Scientist: Which surface of the target does the binder cover?

Colleague: A patch of loops and adjoining helices, mixing hydrophobic and acidic side chains, on a YqcC-like domain-containing protein from Gammaproteobacteria. Every structure and outcome here is computed, and none is measured.

Scientist: The target is: MNNQEVLALLDAMETELRCLNVWETCPPSSEALSSTTPFCIDTLQMSQWLQWVFMPRIRAIVEAGGVLPSGANMKPYAQEALPVDKIESEQLILLIERFDRLMQ

The starting binder, a nanobody, is: QVQLQESGGGLVQAGGSLRLSCAASGSGSGIFFMGWYRQAPGKQRELLASILRRGVTNYADSVKDRFTISRDNAKNTVYLQINSLKPEDTAVYYCNSLLVLSSRDKETYWGQGTQVTVSS

Numbering runs sequentially along each chain, with no antibody scheme. Each step mutates the incumbent, the best binder so far. First comes N58L in CDR2, where the asparagine rests on target P38. Is the variant predicted to bind worse?

Colleague: No, far better, and it becomes the incumbent. Leucine probably suits the nonpolar ring of P38 better than an amide does. Binder R53, V56 and S103 also gain contacts with target E80, Y77 and Q45, respectively.

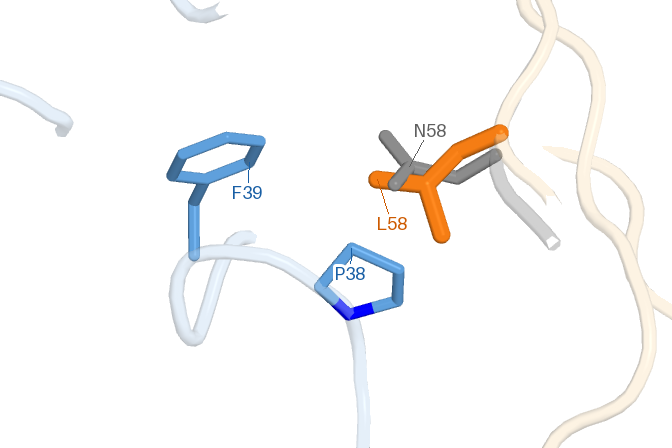
N58L near target P38 and F39, with the old side chain gray, the new one orange and target residues blue. Here and below, any dashes link polar atoms that lie close in one sampled model; the description keeps to bonds found in a majority of the models.

Scientist: Binder F33, in CDR1, lies against target T37 and P38. In CDR3, D105 has no steady contact, while K106 hydrogen-bonds to the target backbone at I41 and L44 and salt-bridges to D85. With F33R, D105Y and K106R, does the predicted hold change?

Colleague: Yes, it loosens greatly. No reliable pose emerges, and the three effects can't be separated.

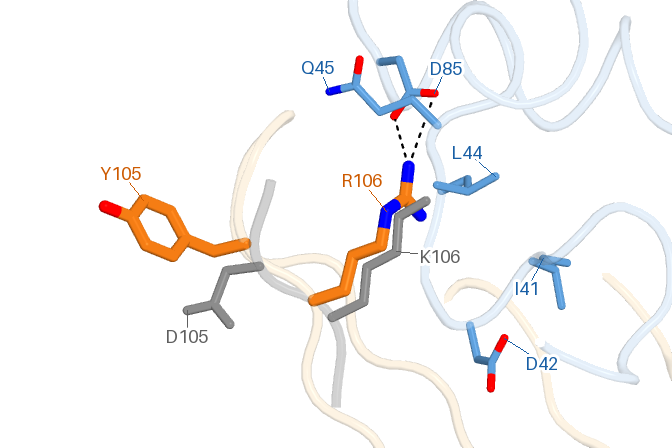
K106R and D105Y near target I41, L44 and D85.

Scientist: Does F33R alone, replacing that ring on target T37 and P38, make a better predicted binder?

Colleague: No, a far poorer one, again with no settled pose. In this background, a flexible, charged side chain seems a poor substitute for the aromatic packing.

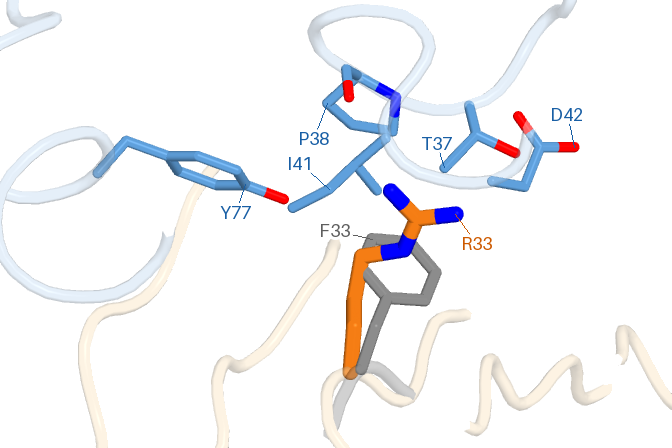
F33R laid onto the earlier pose, near target T37, P38 and I41.

Scientist: Binder S103 touches target D85 and makes a backbone hydrogen bond with Q45. Is predicted binding preserved with F33R and S103P together?

Colleague: No, it's greatly reduced, and the pose is uncertain. Proline doesn't compensate for F33R here.

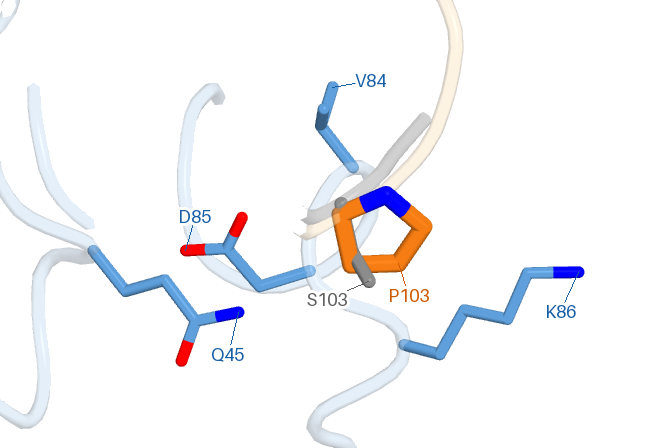
S103P near target Q45, D85 and K86.

Scientist: Binder L58 sits on target P38. Would L58I be a stronger or weaker candidate?

Colleague: Much weaker, by prediction. Isoleucine touches target P38 and F39, but binder F33, R53 and V56 lose contacts with T37, E80 and Y77, respectively. Branching nearer the backbone may shift the fit, so hydrophobicity alone seems insufficient.

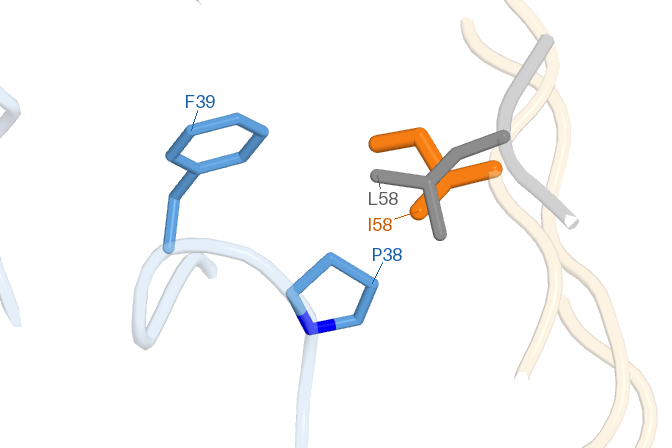
L58I near target P38 and F39.

Scientist: Binder V56 lies on target P76 and Y77, and K106 engages I41, L44 and D85. Do V56A and K106R diminish predicted binding?

Colleague: No, they enhance it, and both carry forward. Arginine keeps lysine's partners. Alanine keeps valine's and, along with binder G55, gains a backbone hydrogen bond to target E80. A smaller side chain may let CDR2 settle closer, though either mutation could deserve the credit.

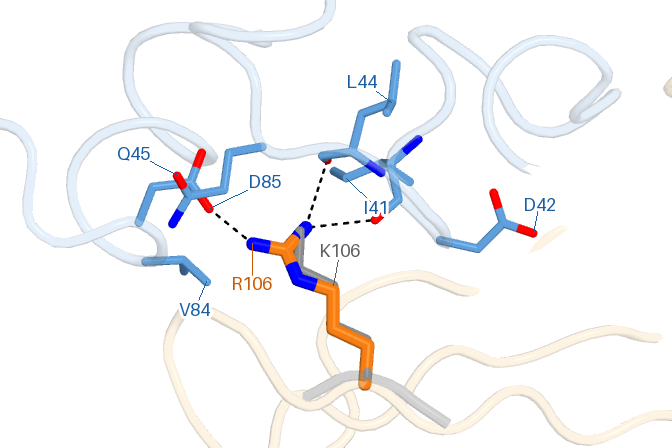
K106R near target I41, L44 and D85.

Scientist: Binder F33 now touches target T37, P38 and I41, while L101 has no steady partner. Is the F33R, L101Y variant predicted to bind worse than the incumbent?

Colleague: Yes, far worse, with no dependable pose. Losing the ring is a plausible cause, but the tyrosine may contribute.

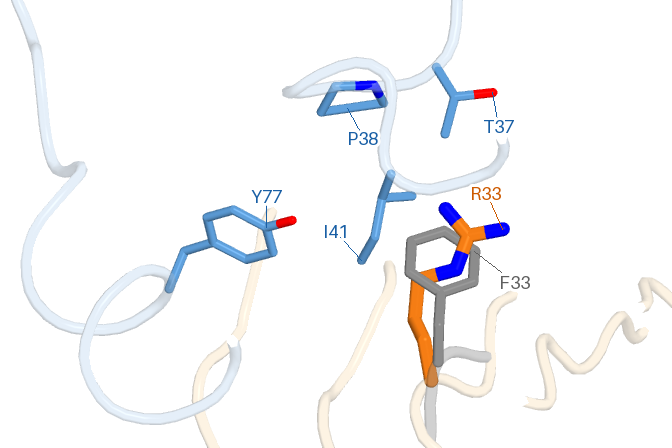
F33R near target T37, P38 and I41.

Scientist: Binder L52 meets target Y77 and E80, G55 has its backbone bond to E80, and R106 engages I41, L44 and D85. Do L52I, G55S and R106S alter the predicted hold?

Colleague: Yes, it drops sharply, and the model can't place the binder confidently. Serine lacks arginine's reach and charge, though the CDR2 mutations could also hurt.

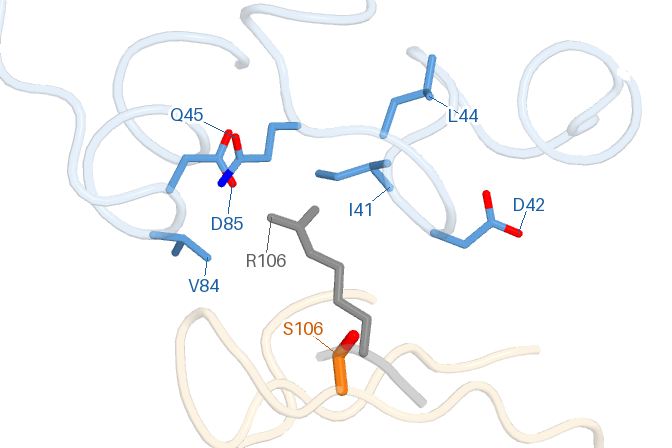
R106S laid onto the earlier pose, near target I41, L44 and D85.

Scientist: Binder S103 contacts target Q45 and D85, and R106 also pairs with D85. Do S103Q and R106Y give a better predicted binder?

Colleague: No, a far poorer one, in a different pose. Glutamine lands on target F39 and W49, tyrosine on F39, P76 and Y77, and both bond to N73's backbone. Losing the salt bridge may unseat CDR3.

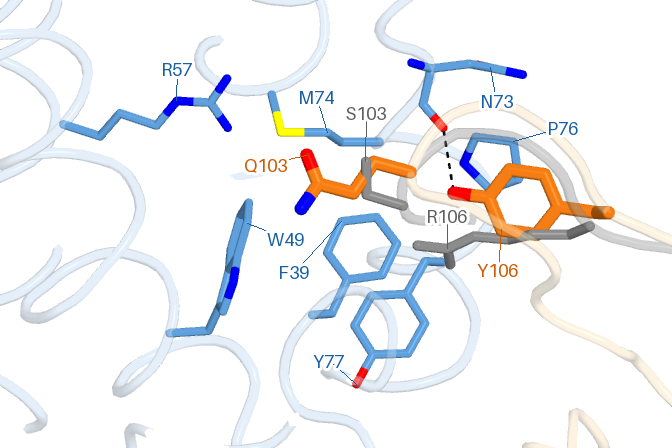
R106Y and S103Q near target F39, W49, N73 and Y77, with the old binder laid onto the new pose.

Scientist: Binder F32 spans target I41, E80, A81 and V84, and L52 meets Y77 and E80. Is predicted binding preserved with F32L and L52I?

Colleague: No, it's much reduced. L32 misses target A81 and V84. I52 keeps its partners, but binder R53, G55 and A56 lose their backbone bonds to E80, despite a new R53 salt bridge there. The smaller side chain at 32, the branching at 52, or both may be responsible.

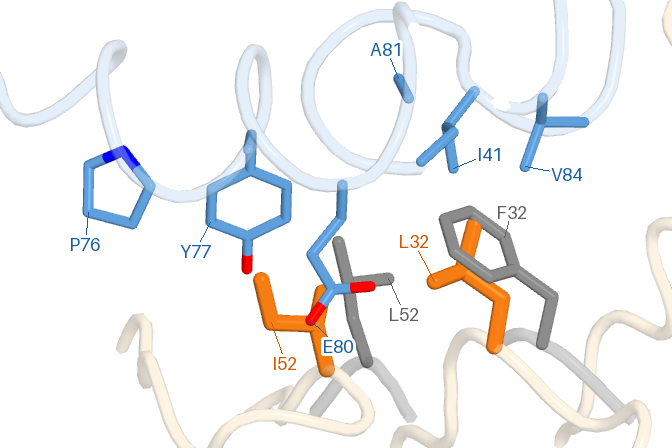
F32L and L52I near target I41, Y77, E80, A81 and V84.

Scientist: With binder L52 on target Y77 and E80, and S103 on Q45 and D85, would L52A plus S103F be stronger or weaker?

Colleague: Far weaker in the prediction, and the pose changes. Alanine only grazes target V84, while phenylalanine lies on P38, F39 and W49 and forms a backbone bond with N73. Lost CDR2 packing and added CDR3 bulk could each favor the shift.

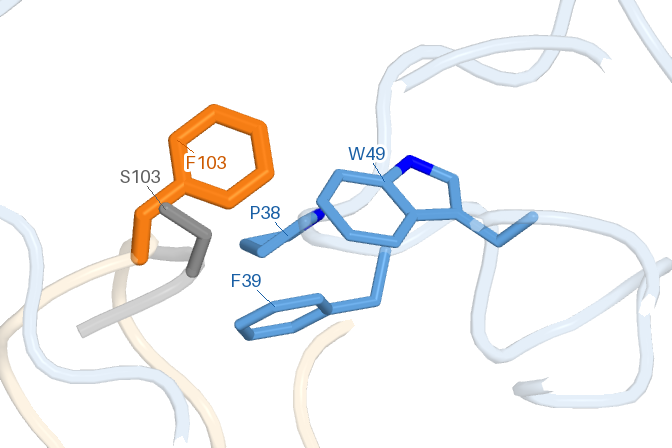
S103F near target P38, F39 and W49, with the old binder laid onto the new pose.

Scientist: Binder F33 covers target T37, P38 and I41, M34 has no steady contact, and S103 meets Q45 and D85. Do F33R, M34F and S103P diminish predicted binding?

Colleague: No, it's enhanced, making this the incumbent. P103 nestles against target Q45, D85 and K86. Binder R104 gains a salt bridge to E24, and R106 gains D42 while losing its L44 bond. R33 only brushes the target, and F34 makes no steady contact. F33R with S103P fares badly without V56A, K106R and M34F, so background matters. F34 might support the loops from within, but the contacts don't explain why R33 is now tolerated.

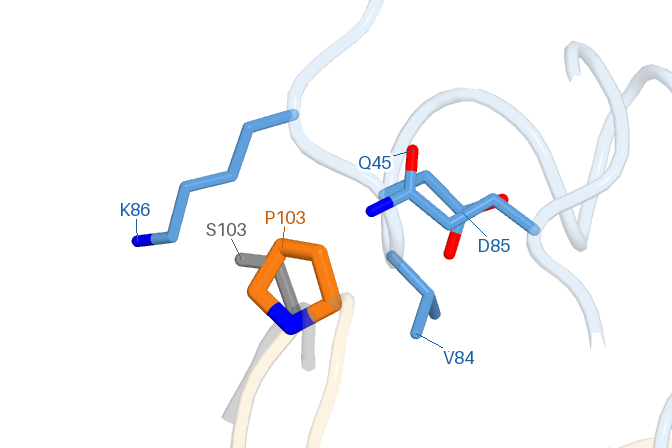
S103P near target Q45, D85 and K86.

Scientist: Binder L52 rests on target Y77 and E80, and R53 has a backbone bond to E80. Are L52M and R53H predicted to make binding worse?

Colleague: Yes, far worse. Yet those contacts persist, and methionine adds target I41. Losing positive charge near E80 might matter, but the contacts offer no explanation.

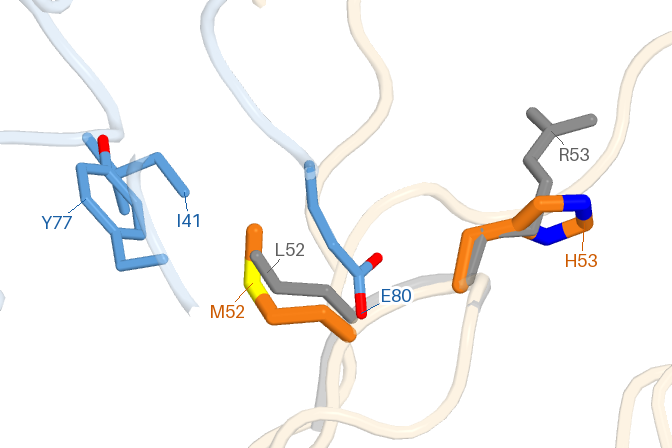
L52M and R53H near target I41, Y77 and E80.

Scientist: Binder R106 bonds to target I41's backbone, touches D42 and T43, and salt-bridges to D85. If we swap in R106I, does the predicted hold differ?

Colleague: Yes, it weakens greatly. The pose changes, putting isoleucine on target Y77. Arginine's charge and hydrogen bonding probably anchor CDR3, and a hydrocarbon side chain supplies neither.

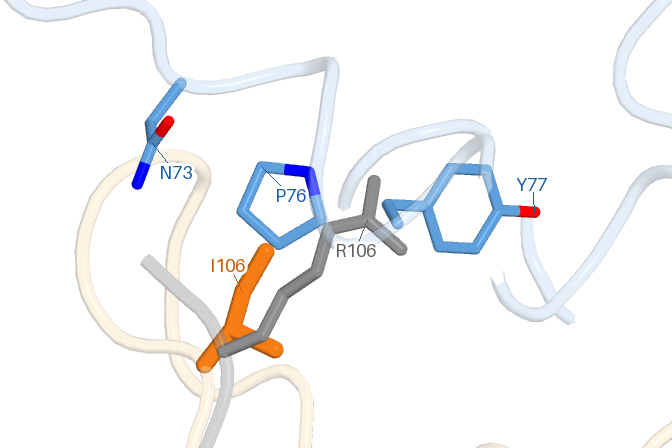
R106I near target N73, P76 and Y77, with the old binder laid onto the new pose.

Scientist: Binder F34, L101 and S102 have no steady target contacts. Do F34M, L101Y and S102T give a better predicted binder?

Colleague: No, a poorer one. The replacements make no steady contacts either, so the effect may be indirect. That fits a supporting role for F34 without isolating it.

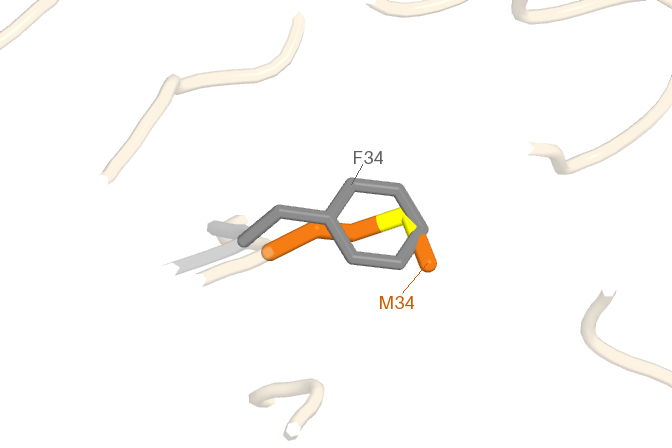
F34M, with no target residue close enough to be drawn.

Scientist: Binder V100, in CDR3, touches target V84. Is predicted binding preserved with V100L?

Colleague: No, it's greatly reduced. Leucine still meets V84, but binder F32 loses target A81, and R104 loses E24. The extra length probably nudges the neighbors away.

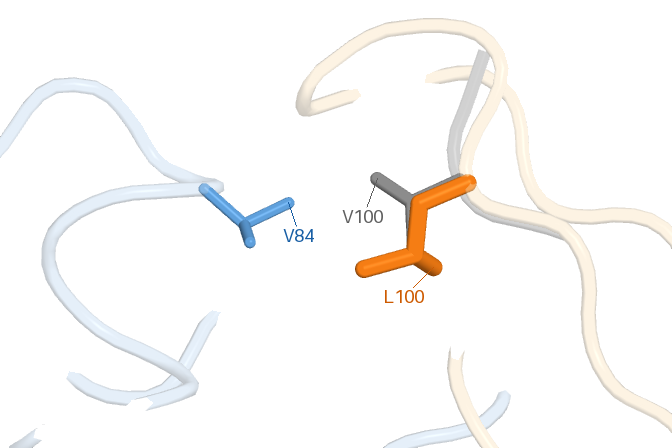
V100L near target V84.

Scientist: Would R106L, replacing the arginine on target I41, D42, T43 and D85, be stronger or weaker?

Colleague: Much weaker, the prediction says. In an altered pose, leucine lies on target P76 and Y77. As with isoleucine, the missing polar anchor seems the likely cause.

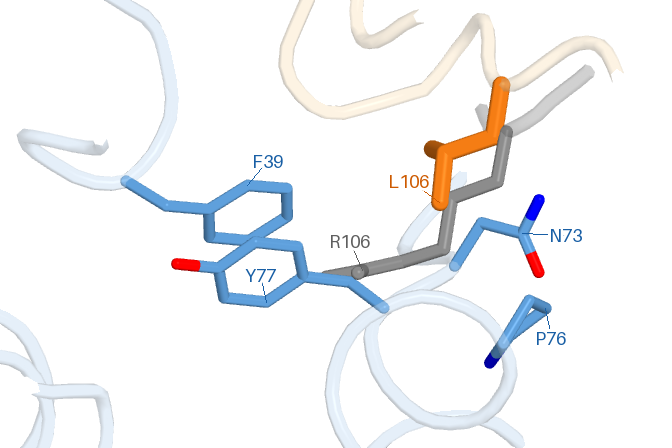
R106L near target F39, P76 and Y77, with the old binder laid onto the new pose.

Scientist: In CDR1, G28 and G30 lack steady contacts, and R33 brushes target T37, P38, I41 and Y77. Do G28T, G30N and R33S diminish predicted binding?

Colleague: Yes, greatly. S33 grazes only target I41, and T28 and N30 find no steady partners. Binder F32 gains Y77 and L58 gains F39, while R106 loses D42. The loop may need its flexible glycines or some bulk at 33.

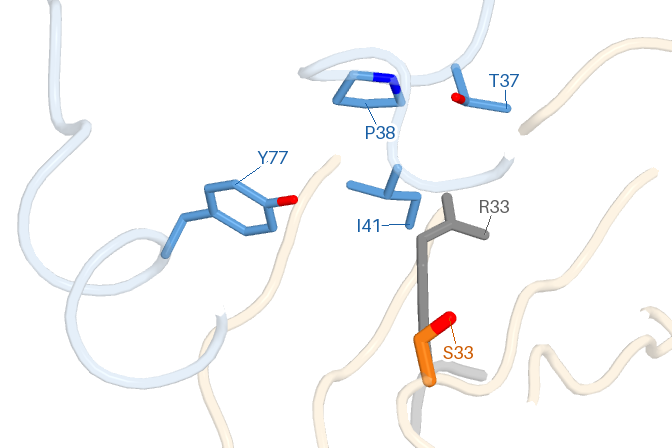
R33S near target T37, P38, I41 and Y77.

Scientist: Binder P103 sits against target Q45, D85 and K86. Is P103S predicted to bind worse?

Colleague: Yes, worse. Serine only skims Q45 and D85. This isolates a benefit of proline in this background, probably from its ring's packing and a stiffer loop.

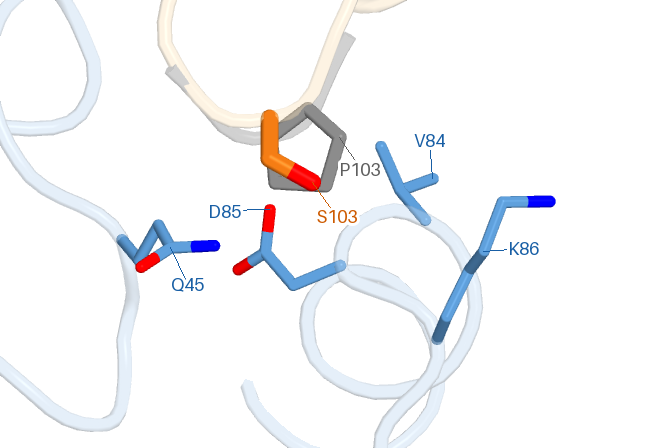
P103S near target Q45, D85 and K86.

Scientist: Which design is best overall?

Colleague: The one carrying F33R, M34F, V56A, N58L, S103P and K106R. It has a confident modelled interface and is predicted to bind far better than the start.

Its sequence is: QVQLQESGGGLVQAGGSLRLSCAASGSGSGIFRFGWYRQAPGKQRELLASILRRGATLYADSVKDRFTISRDNAKNTVYLQINSLKPEDTAVYYCNSLLVLSPRDRETYWGQGTQVTVSS

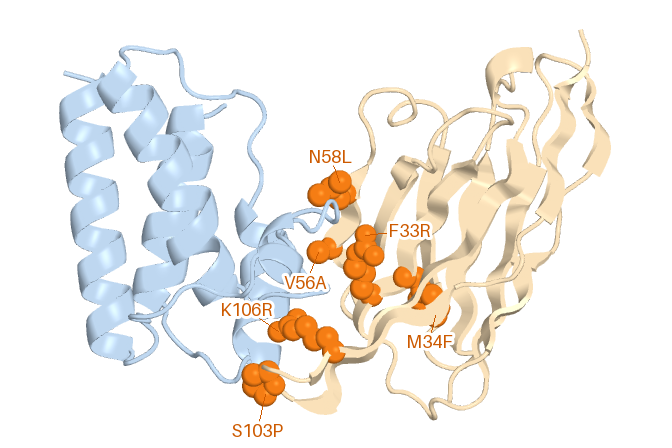
The final complex, with the target pale blue, the binder pale orange and side chains differing from the start as orange spheres.

Scientist: What does this target want from a binder?

Colleague: The predictions favor well-fitted hydrophobic side chains: leucine at binder 58 on target P38, and valine at 100 and proline at 103 along target V84 to K86. They favor a long, positive side chain at 106, reaching target D85 and the I41 backbone. With less certainty, since these change only in combinations, they favor F32 across target I41 and V84, L52 on Y77, F34 in support, and a small residue at 56, with the CDR2 backbone bonding to target E80.

They disfavor isoleucine at 58, leucine at 100 and uncharged residues at 106. Arginine at 33 is risky, faring well only alongside the other retained mutations.